# Swapping side chains on a nanobody against a streptococcal Rho N-terminal domain protein

The target is a Streptococcus protein annotated as containing a Rho termination factor N-terminal domain, and the sequence used may be just one domain of it.

Target sequence: MKKYIKENQVYTVQEGSELETQLIADGFEELAEDAKSELGKLNVKELTALALSHGLEVPEKAKKPEILKLLESNGVTIDE

The binder is a 112-residue nanobody, numbered sequentially along its chain, as is the target.

Starting design: EVQLVESGGGLVQAGGSLRLSCVASGITISRRYMAWYRQPPGNERDWVATIIRSRPIYADSVKGRFTVSRDNAKNTLYLQMNSLEPEDTATYYCWDRRYDIWGQGTLVTVSS

Co-folded model of the target and the binder:
Amino acid sequence: MKKYIKENQVYTVQEGSELETQLIADGFEELAEDAKSELGKLNVKELTALALSHGLEVPEKAKKPEILKLLESNGVTIDE
Amino acid sequence: EVQLVESGGGLVQAGGSLRLSCVASGITISRRYMAWYRQPPGNERDWVATIIRSRPIYADSVKGRFTVSRDNAKNTLYLQMNSLEPEDTATYYCWDRRYDIWGQGTLVTVSS
């Protein structure tokens, strides 16, 4: 099951269903199941900036999975 | 048709402030993954700030000076730019990740 949101409207749908296709066509966005899924949407520059804003040290040339692990280990999420 | 239109650029003296607007049509901006980029004259387009859900994320060069926000009622993304420096001179672009759509840009010139 996946959740889709547009403004204050939230629908829960079967993945691959006709309803999912219609919601995407109507401009709904997939609502991540957890904060980890939302972090995964960010690119390396955004992830690095997020980590630095929380006082975390990011290695030079760190790759996306390494930065994600750093954020998760320190409890950083997209939500406040 | 999905469209982003930037406005609010202009000529401003160093230390001044401007607020850029990005009006969206064909999409609802609420909670979307969107960003501001800028392209200095003769240079590559650089990331400025991102907003996803209610979380703003800033490039180090603008942190503390720029604020990204949105007004869902007006379907508009804002970039408030304070303490402007000549190095902030660029064309500023609004971007939507889902559709990979850019606006036409709005020019900001900061004079010393």
């Amino acid at each position: 099951m996946k959740k889709y949101i547009k403004e204050n409207q939230v629908y829960t749908v079967q993945e691959g269903s006709e309803l999912e296709t219609q919601l995407i066509a109507d401009g709904f966005e997939e609502l991540a199941e957890d904060a980890k899924s939302e972090l995964g949407k960010l690119n390396v520059k955004e992830l690095t900036a997020l980590a630095l804003s929380h006082g975390l040290e990011v290695p030079e040339k760190a790759k996306k999975p390494e930065i994600l692990k750093l954020l998760e280990s320190n409890g950083v999420t997209i939500d406040e | 048709e999905v469209q982003l239109v930037e406005s609010g650029g202009g000529l401003v003296q160093a230390g001044g402030s401007l607020r850029l607007s990005c009006v969206a049509s064909g999409i609802t901006i609420s909670r979307r993954y969107m960003a501001w980029y800028r392209q200095p004259p003769g240079n590559e387009r650089d990331w400025v700030a991102t907003i996803i859900r209610s979380r703003p994320i800033y490039a180090d060069s603008v942190k503390g000076r720029f604020t990204v926000s949105r007004d869902n009622a007006k379907n508009t993304l804002y970039l408030q730019m304070n303490s402007l420096e000549p190095e902030d001179t660029a064309t500023y672009y609004c971007w939507d990740r889902r559709y990979d759509i850019w606006g036409q840009g709005t020019l900001v010139t900061v004079s010393s």

The site is a helical surface where the target's L42, A49 and L50 lie among charged E38, K41, K45 and E46, beside a tail carrying I78 and D79. All structures and binding outcomes here come from computation, and none has been measured.

At the start, the binder's Y33 in CDR1 and T50 in CDR2 hydrogen-bond to the target's E46. Framework W47 and CDR2's I57 cover the helical face, while I52, R53 and R55 reach the tail. Each trial modifies the best design so far, called the template, and is judged against it.

## Trial 1: R to N at position 31, S to R at 54, R to Q at 55

These swaps together are predicted to strengthen binding, and the variant becomes the template. In CDR2, S54 had no stable partner, whereas R54 pairs backbone to backbone with the target's D79 and hydrogen-bonds to the main chain of E80. Q55 keeps the old arginine's contact with the target's L50 and I78, but its hydrogen bonding moves from the backbone of T77 and I78 to that of D79.

The binder's R53 trades its D79 salt bridge for contact with E80, and position 31 still only grazes the target's E29. A better hold on the tail is a plausible explanation, though no single swap can take credit.

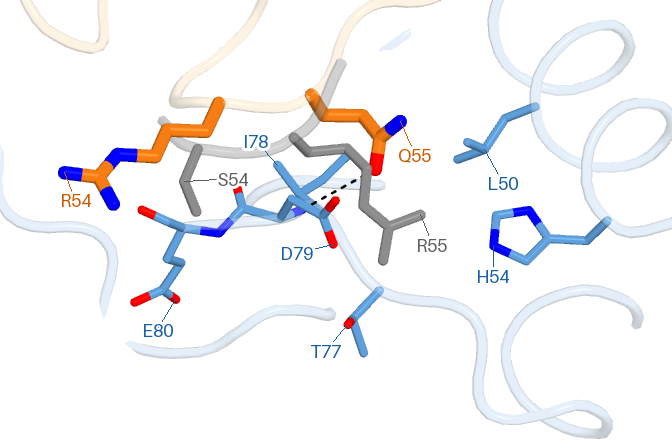
R to Q at 55 and S to R at 54 near the target's L50, I78, D79 and E80, with old side chains gray, new ones orange and target residues blue. These views use one predicted model apiece and draw its polar contacts as dashes; a bond that most other predictions lack is treated as absent in the text.

## Trial 2: R to Y at position 53, Q to Y at 55, R to E at 97

For this variant, we'd expect much weaker binding than the template's. Y53 keeps the target's E38 and I78 but exchanges E80 for A32. Y55 loses the target's L50 and the hydrogen bond to D79, and E97 in CDR3 finds no lasting partner. The pose shifts and R54's backbone pairing breaks. Bulky rings may fit the tail poorly, and the added negative charge could also hurt near so acidic a surface.

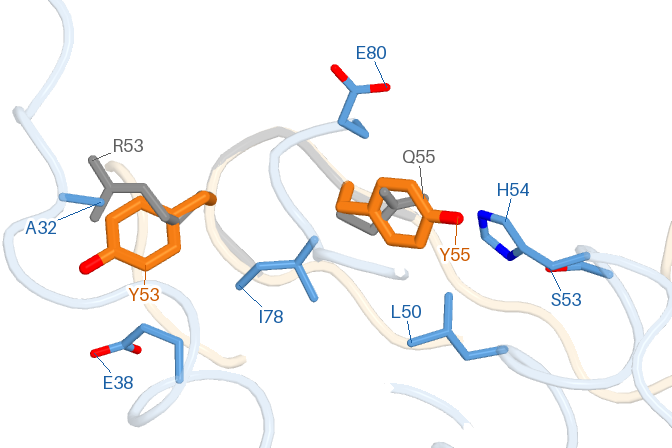
R to Y at 53 and Q to Y at 55 near the target's E38, L50, I78 and E80, with the old binder overlaid on the new pose.

## Trial 3: Y to F at position 33

Removing this one hydroxyl is a large predicted step back. F33 lies against the target's K41, L42 and E46 just as tyrosine did, but cannot hydrogen-bond to E46. New salt bridges from the binder's R53 to E80 and R98 to E15 do not compensate. The hydroxyl therefore looks important, probably because a carboxylate covered by the binder needs polar partners.

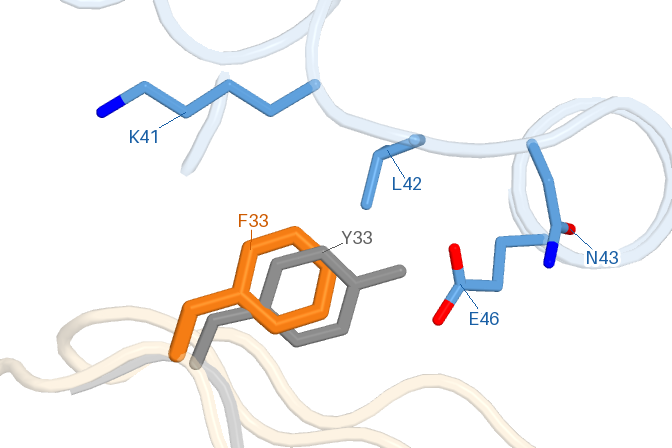
Y to F at 33 beside the target's K41, L42 and E46.

## Trial 4: S to D at position 30

Carrying aspartate here, the binder is essentially unchanged in predicted binding, and the template stays. S30 in CDR1 hydrogen-bonded to the target's E29, while D30 makes no persistent contact, and the binder's I52 picks up L42. That peripheral hydrogen bond seems to be worth little.

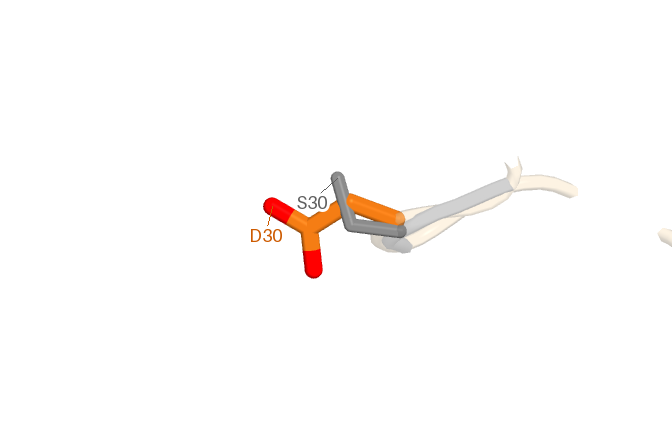
S to D at 30, with the old binder overlaid on the new pose and no target residue close enough to draw.

## Trial 5: I to F at position 52

Put simply, phenylalanine should make the binder hold far less tightly, according to the model. I52 sat against the target's E38 and I78. F52 meets L42 and I78 instead, the pose shifts, and the binder's Y33 loses K41, L42 and its hydrogen bond to E46. New CDR1 contacts with the target's K2, E15 and E20 do not make up for this. I infer that isoleucine's shape lets Y33 seat properly.

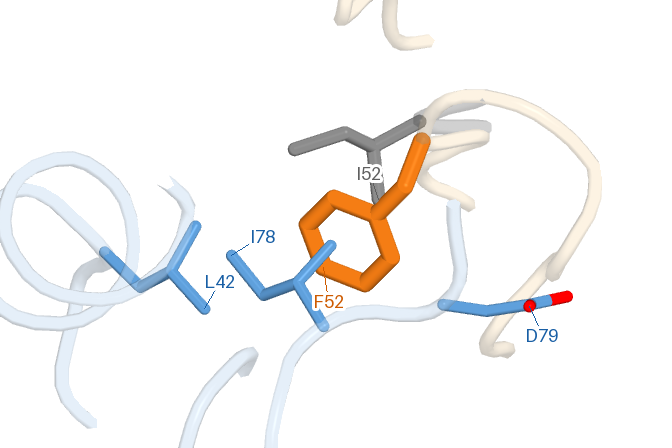
I to F at 52 near the target's L42, I78 and D79, with the old binder overlaid on the new pose.

## Trial 6: Y to W at position 33, R to W at 54, R to M at 97

This combination is predicted to weaken binding sharply. The model cannot place the variant reliably, so there are no new contacts to read. Tryptophan is larger than Y33 and lacks its hydroxyl for the target's E46, while W54 removes a positive charge beside the acidic tail. Either could contribute.

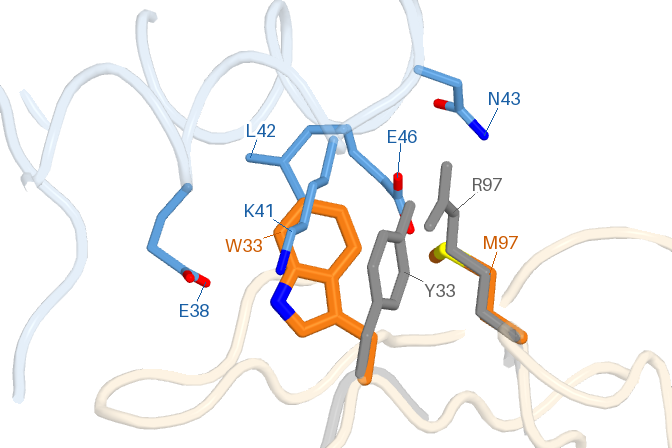
Y to W at 33 and R to M at 97 near the target's K41, L42 and E46, with the variant overlaid on the template's pose.

## Trial 7: Q to A at position 55, I to V at 57, R to F at 97

Here we'd expect binding far below the template's, and no dependable pose emerges. Q55 lay along the target's L50, I78 and D79, and I57 covered L42, E46, A49 and L50. Shortening both may leave the hydrophobic patch underfilled, although the effect of F97 cannot be separated out.

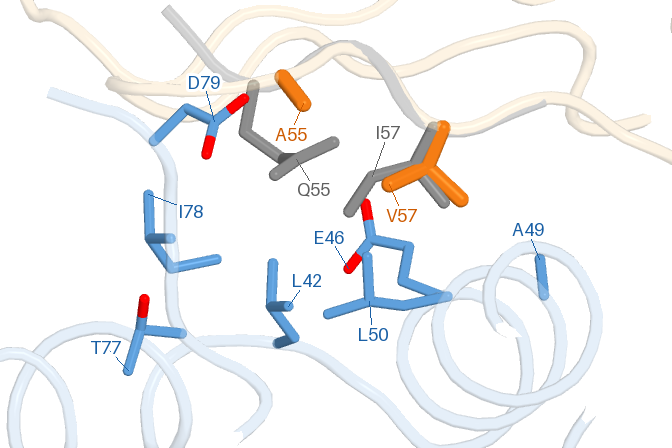
I to V at 57 and Q to A at 55 near the target's L42, L50 and I78, with the variant overlaid on the template's pose.

## Trial 8: Y to R at position 33

Arginine here is a severe predicted regression, leaving the binder's placement uncertain. It could in principle pair with the target's E46, but it would also bring positive charge near K41 and remove the ring lying against L42. Charge complementarity alone apparently cannot replace tyrosine.

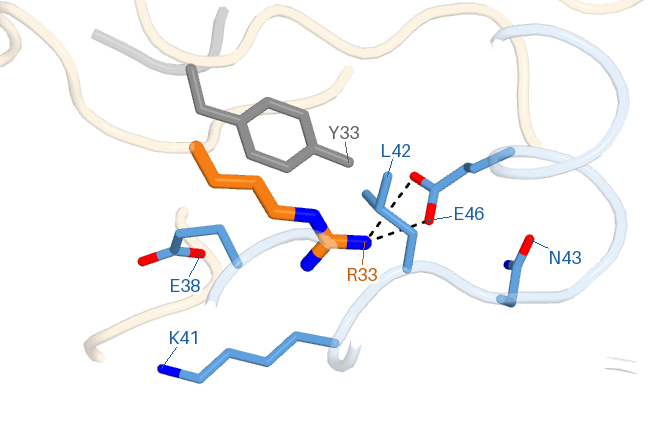
Y to R at 33 near the target's E38, K41, L42 and E46.

## Trial 9: Y to M at position 33, R to K at 54, Y to F at 58

With these swaps, the binder is impaired in predicted binding. M33 touches the target's E38 and L42 but gives up K41 and E46. K54 still reaches E80 without arginine's backbone hydrogen bonds, and position 58 only skims the target's A49 either way. As the pose shifts, the binder's Q55 loses its packing against L50, I78 and D79. Both helix and tail seem less well held, despite a new salt bridge from the binder's R97 to E46.

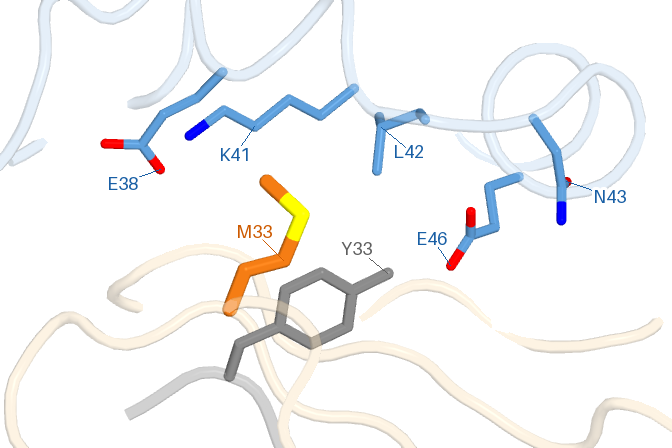
Y to M at 33 near the target's E38, K41, L42 and E46.

## Trial 10: T to E at position 50

In short, glutamate here makes the modelled binder stick much less well, with no trustworthy pose. The binder's T50 nestled against the target's E46 and hydrogen-bonded to it. The swap puts a longer, negative side chain beside that carboxylate, so repulsion and crowding are likely causes.

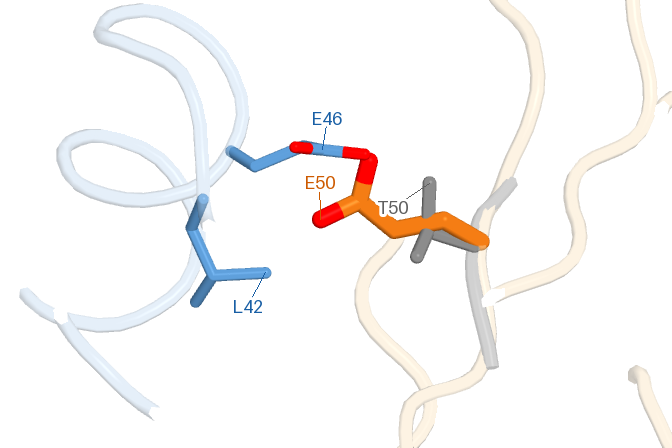
T to E at 50 near the target's L42 and E46, with the variant overlaid on the template's pose.

## Trial 11: R to T at position 54, Q to V at 55, R to Y at 97

These swaps are predicted to weaken binding. T54 only brushes the target's I78 and E80, V55 retains just I78, and neither hydrogen-bonds to the tail. In the shifted pose, Y97 rests against the target's K41 and CDR1 gains hydrogen bonds to E20 and E30. Those additions appear not to repay the looser grip on the tail.

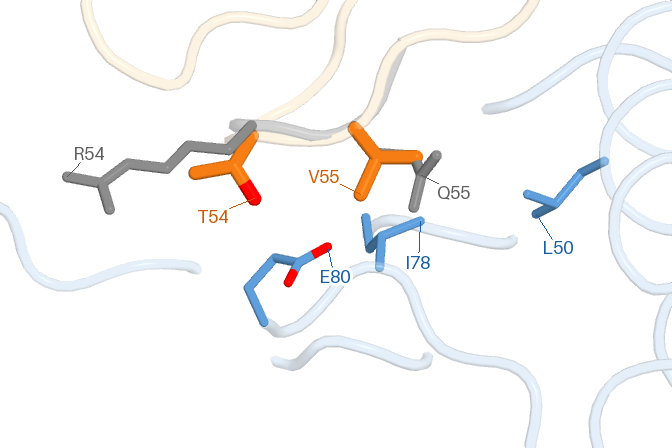
Q to V at 55 and R to T at 54 near the target's L50, I78 and E80, with the old binder overlaid on the new pose.

## Trial 12: N to R at position 31, T to S at 50, R to E at 53

We'd expect this variant to bind much more weakly than the template. It adopts a different pose, in which S50 loses the hydrogen bond to the target's E46 and R31 merely grazes E80. E53 holds none of arginine's contacts with E38, I78 and E80. An acid between the target's glutamates is a plausible liability, though the swaps are confounded.

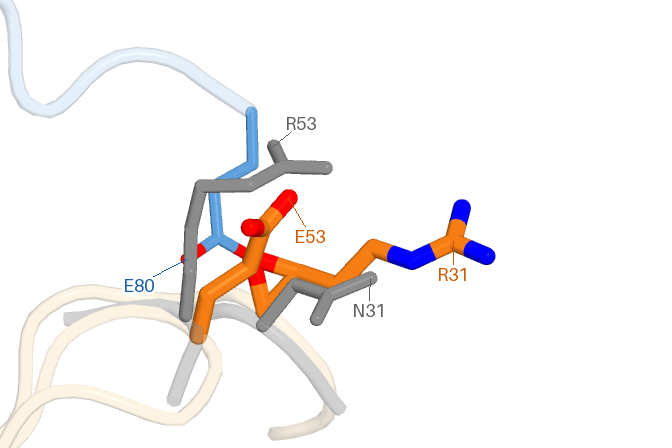
R to E at 53 and N to R at 31 with the target's E80, the old binder overlaid on the new pose.

## Trial 13: N to R at position 31, I to L at 52, R to T at 54

This set marks a large predicted decline. R31 gains a salt bridge to the target's E80, but T54 loses the backbone bonds to the tail. L52, like F52 earlier, contacts L42 and I78 in a shifted pose where the binder's Y33 lets go of K41, L42 and its E46 hydrogen bond. The repeat suggests that shape matters at 52, though leucine is not tested alone.

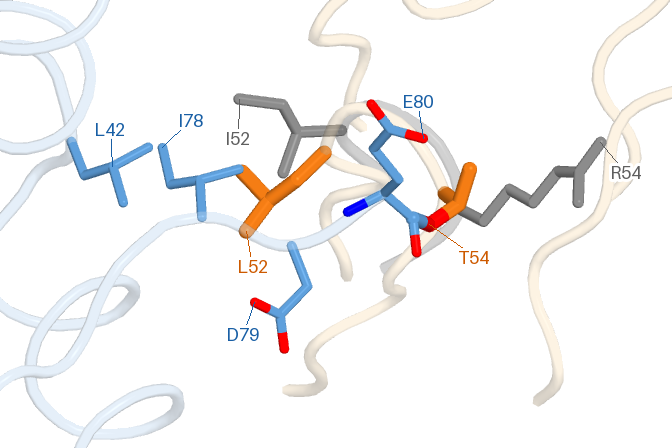
I to L at 52 and R to T at 54 near the target's L42, I78, D79 and E80, with the old binder overlaid on the new pose.

## Trial 14: Y to E at position 33, I to G at 52, I to P at 57

Carrying these swaps, the binder is badly impaired in predicted binding and cannot be positioned with confidence. Glutamate at 33 would face the target's E46, glycine removes the side chain that met I78, and proline constrains the backbone where I57 covered the helix. Any of these could be responsible.

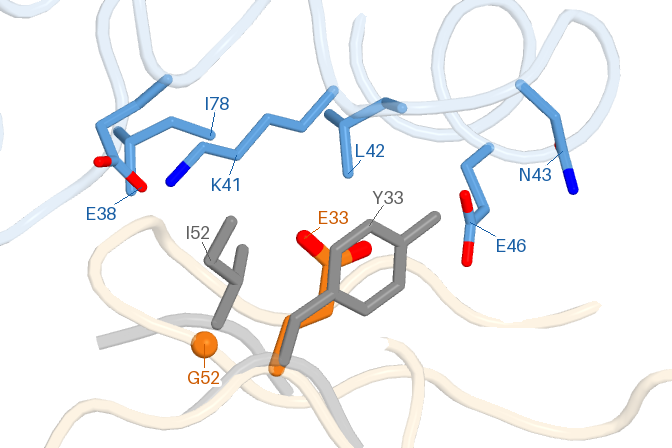
Y to E at 33 and I to G at 52 near the target's L42, E46 and I78, with the variant overlaid on the template's pose.

## Trial 15: Y to L at position 33, Q to S at 55, R to F at 97

Put simply, the model has this variant sticking far less tightly, and offers no convincing pose. Leucine cannot hydrogen-bond to the target's E46, and serine is probably too short to span L50 and the tail as Q55 does. The contribution of F97 is again unresolved.

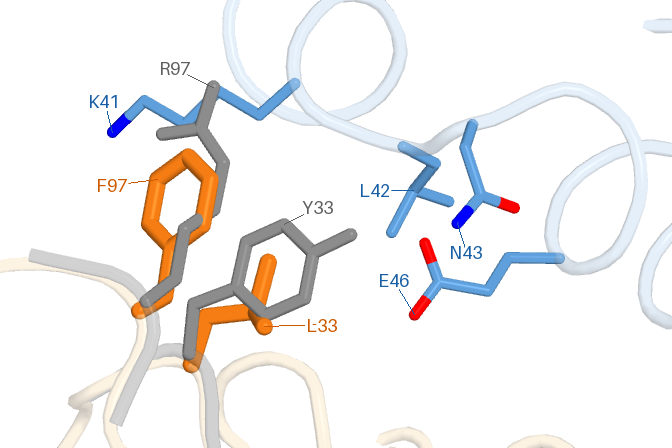
Y to L at 33 and R to F at 97 near the target's K41, L42 and E46, with the variant overlaid on the template's pose.

## Trial 16: R to N at position 97

Asparagine here is predicted to strengthen binding, and the variant becomes the template. R97 only glanced off the target's K41, and N97 has no regular partner. Elsewhere, the binder's I52 gains L42 and R98 loses I24. Removing a positive charge near a lysine may help, but the contacts do not really explain the gain. Earlier replacements at 97 also removed that charge, though always alongside swaps at the main interface.

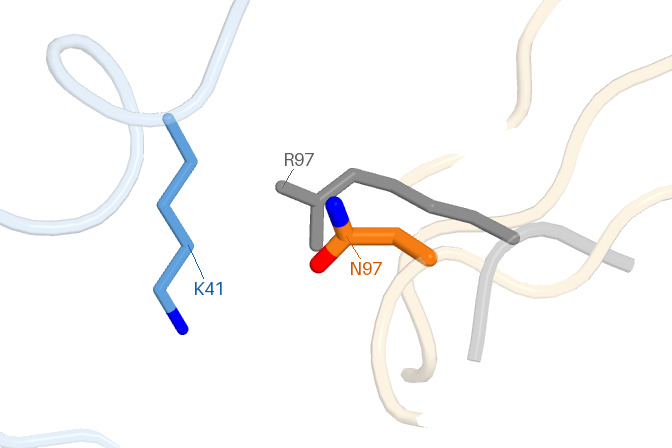
R to N at 97 near the target's K41.

## The final design and what the target wants

The best design is that of trial 16, carrying R to N at position 31, S to R at 54, R to Q at 55 and R to N at 97. Its predicted binding is far better than the starting design's, with moderate confidence in the modelled interface.

Final design: EVQLVESGGGLVQAGGSLRLSCVASGITISNRYMAWYRQPPGNERDWVATIIRRQPIYADSVKGRFTVSRDNAKNTLYLQMNSLEPEDTATYYCWDNRYDIWGQGTLVTVSS

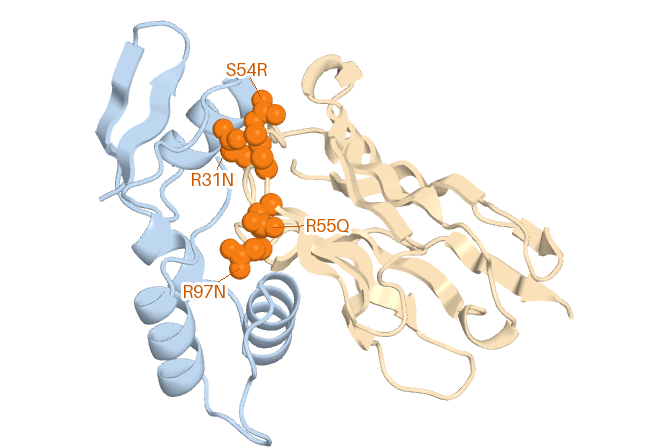
The final complex, with the target pale blue, the binder pale orange and side chains that differ from the start as orange spheres.

On the helical face, the predictions favor hydroxyl partners for the target's E46: tyrosine at binder position 33 and threonine at 50. They also favor isoleucine at 52, between the target's E38, L42 and I78. The binder's I57 and W47 cover the neighboring helix, although I57 is never changed alone and W47 is never changed at all.

At the tail, the favored binder residues are R53, which ends up salt-bridged to the target's E38 and E80, together with R54 and Q55, which hydrogen-bond to the backbone of D79 and E80. The evidence for these comes only from combined swaps. At the margin, neutral asparagine is preferred to arginine at 97, and position 30 tolerates aspartate.

The predictions argue against replacing Y33, putting a ring at 52 or placing an acid at 50. Less directly, they disfavor an acid at 53 and shorter side chains at 54, 55 and 57. New peripheral contacts do not make up for loosening the hold on the target's E46 or its tail.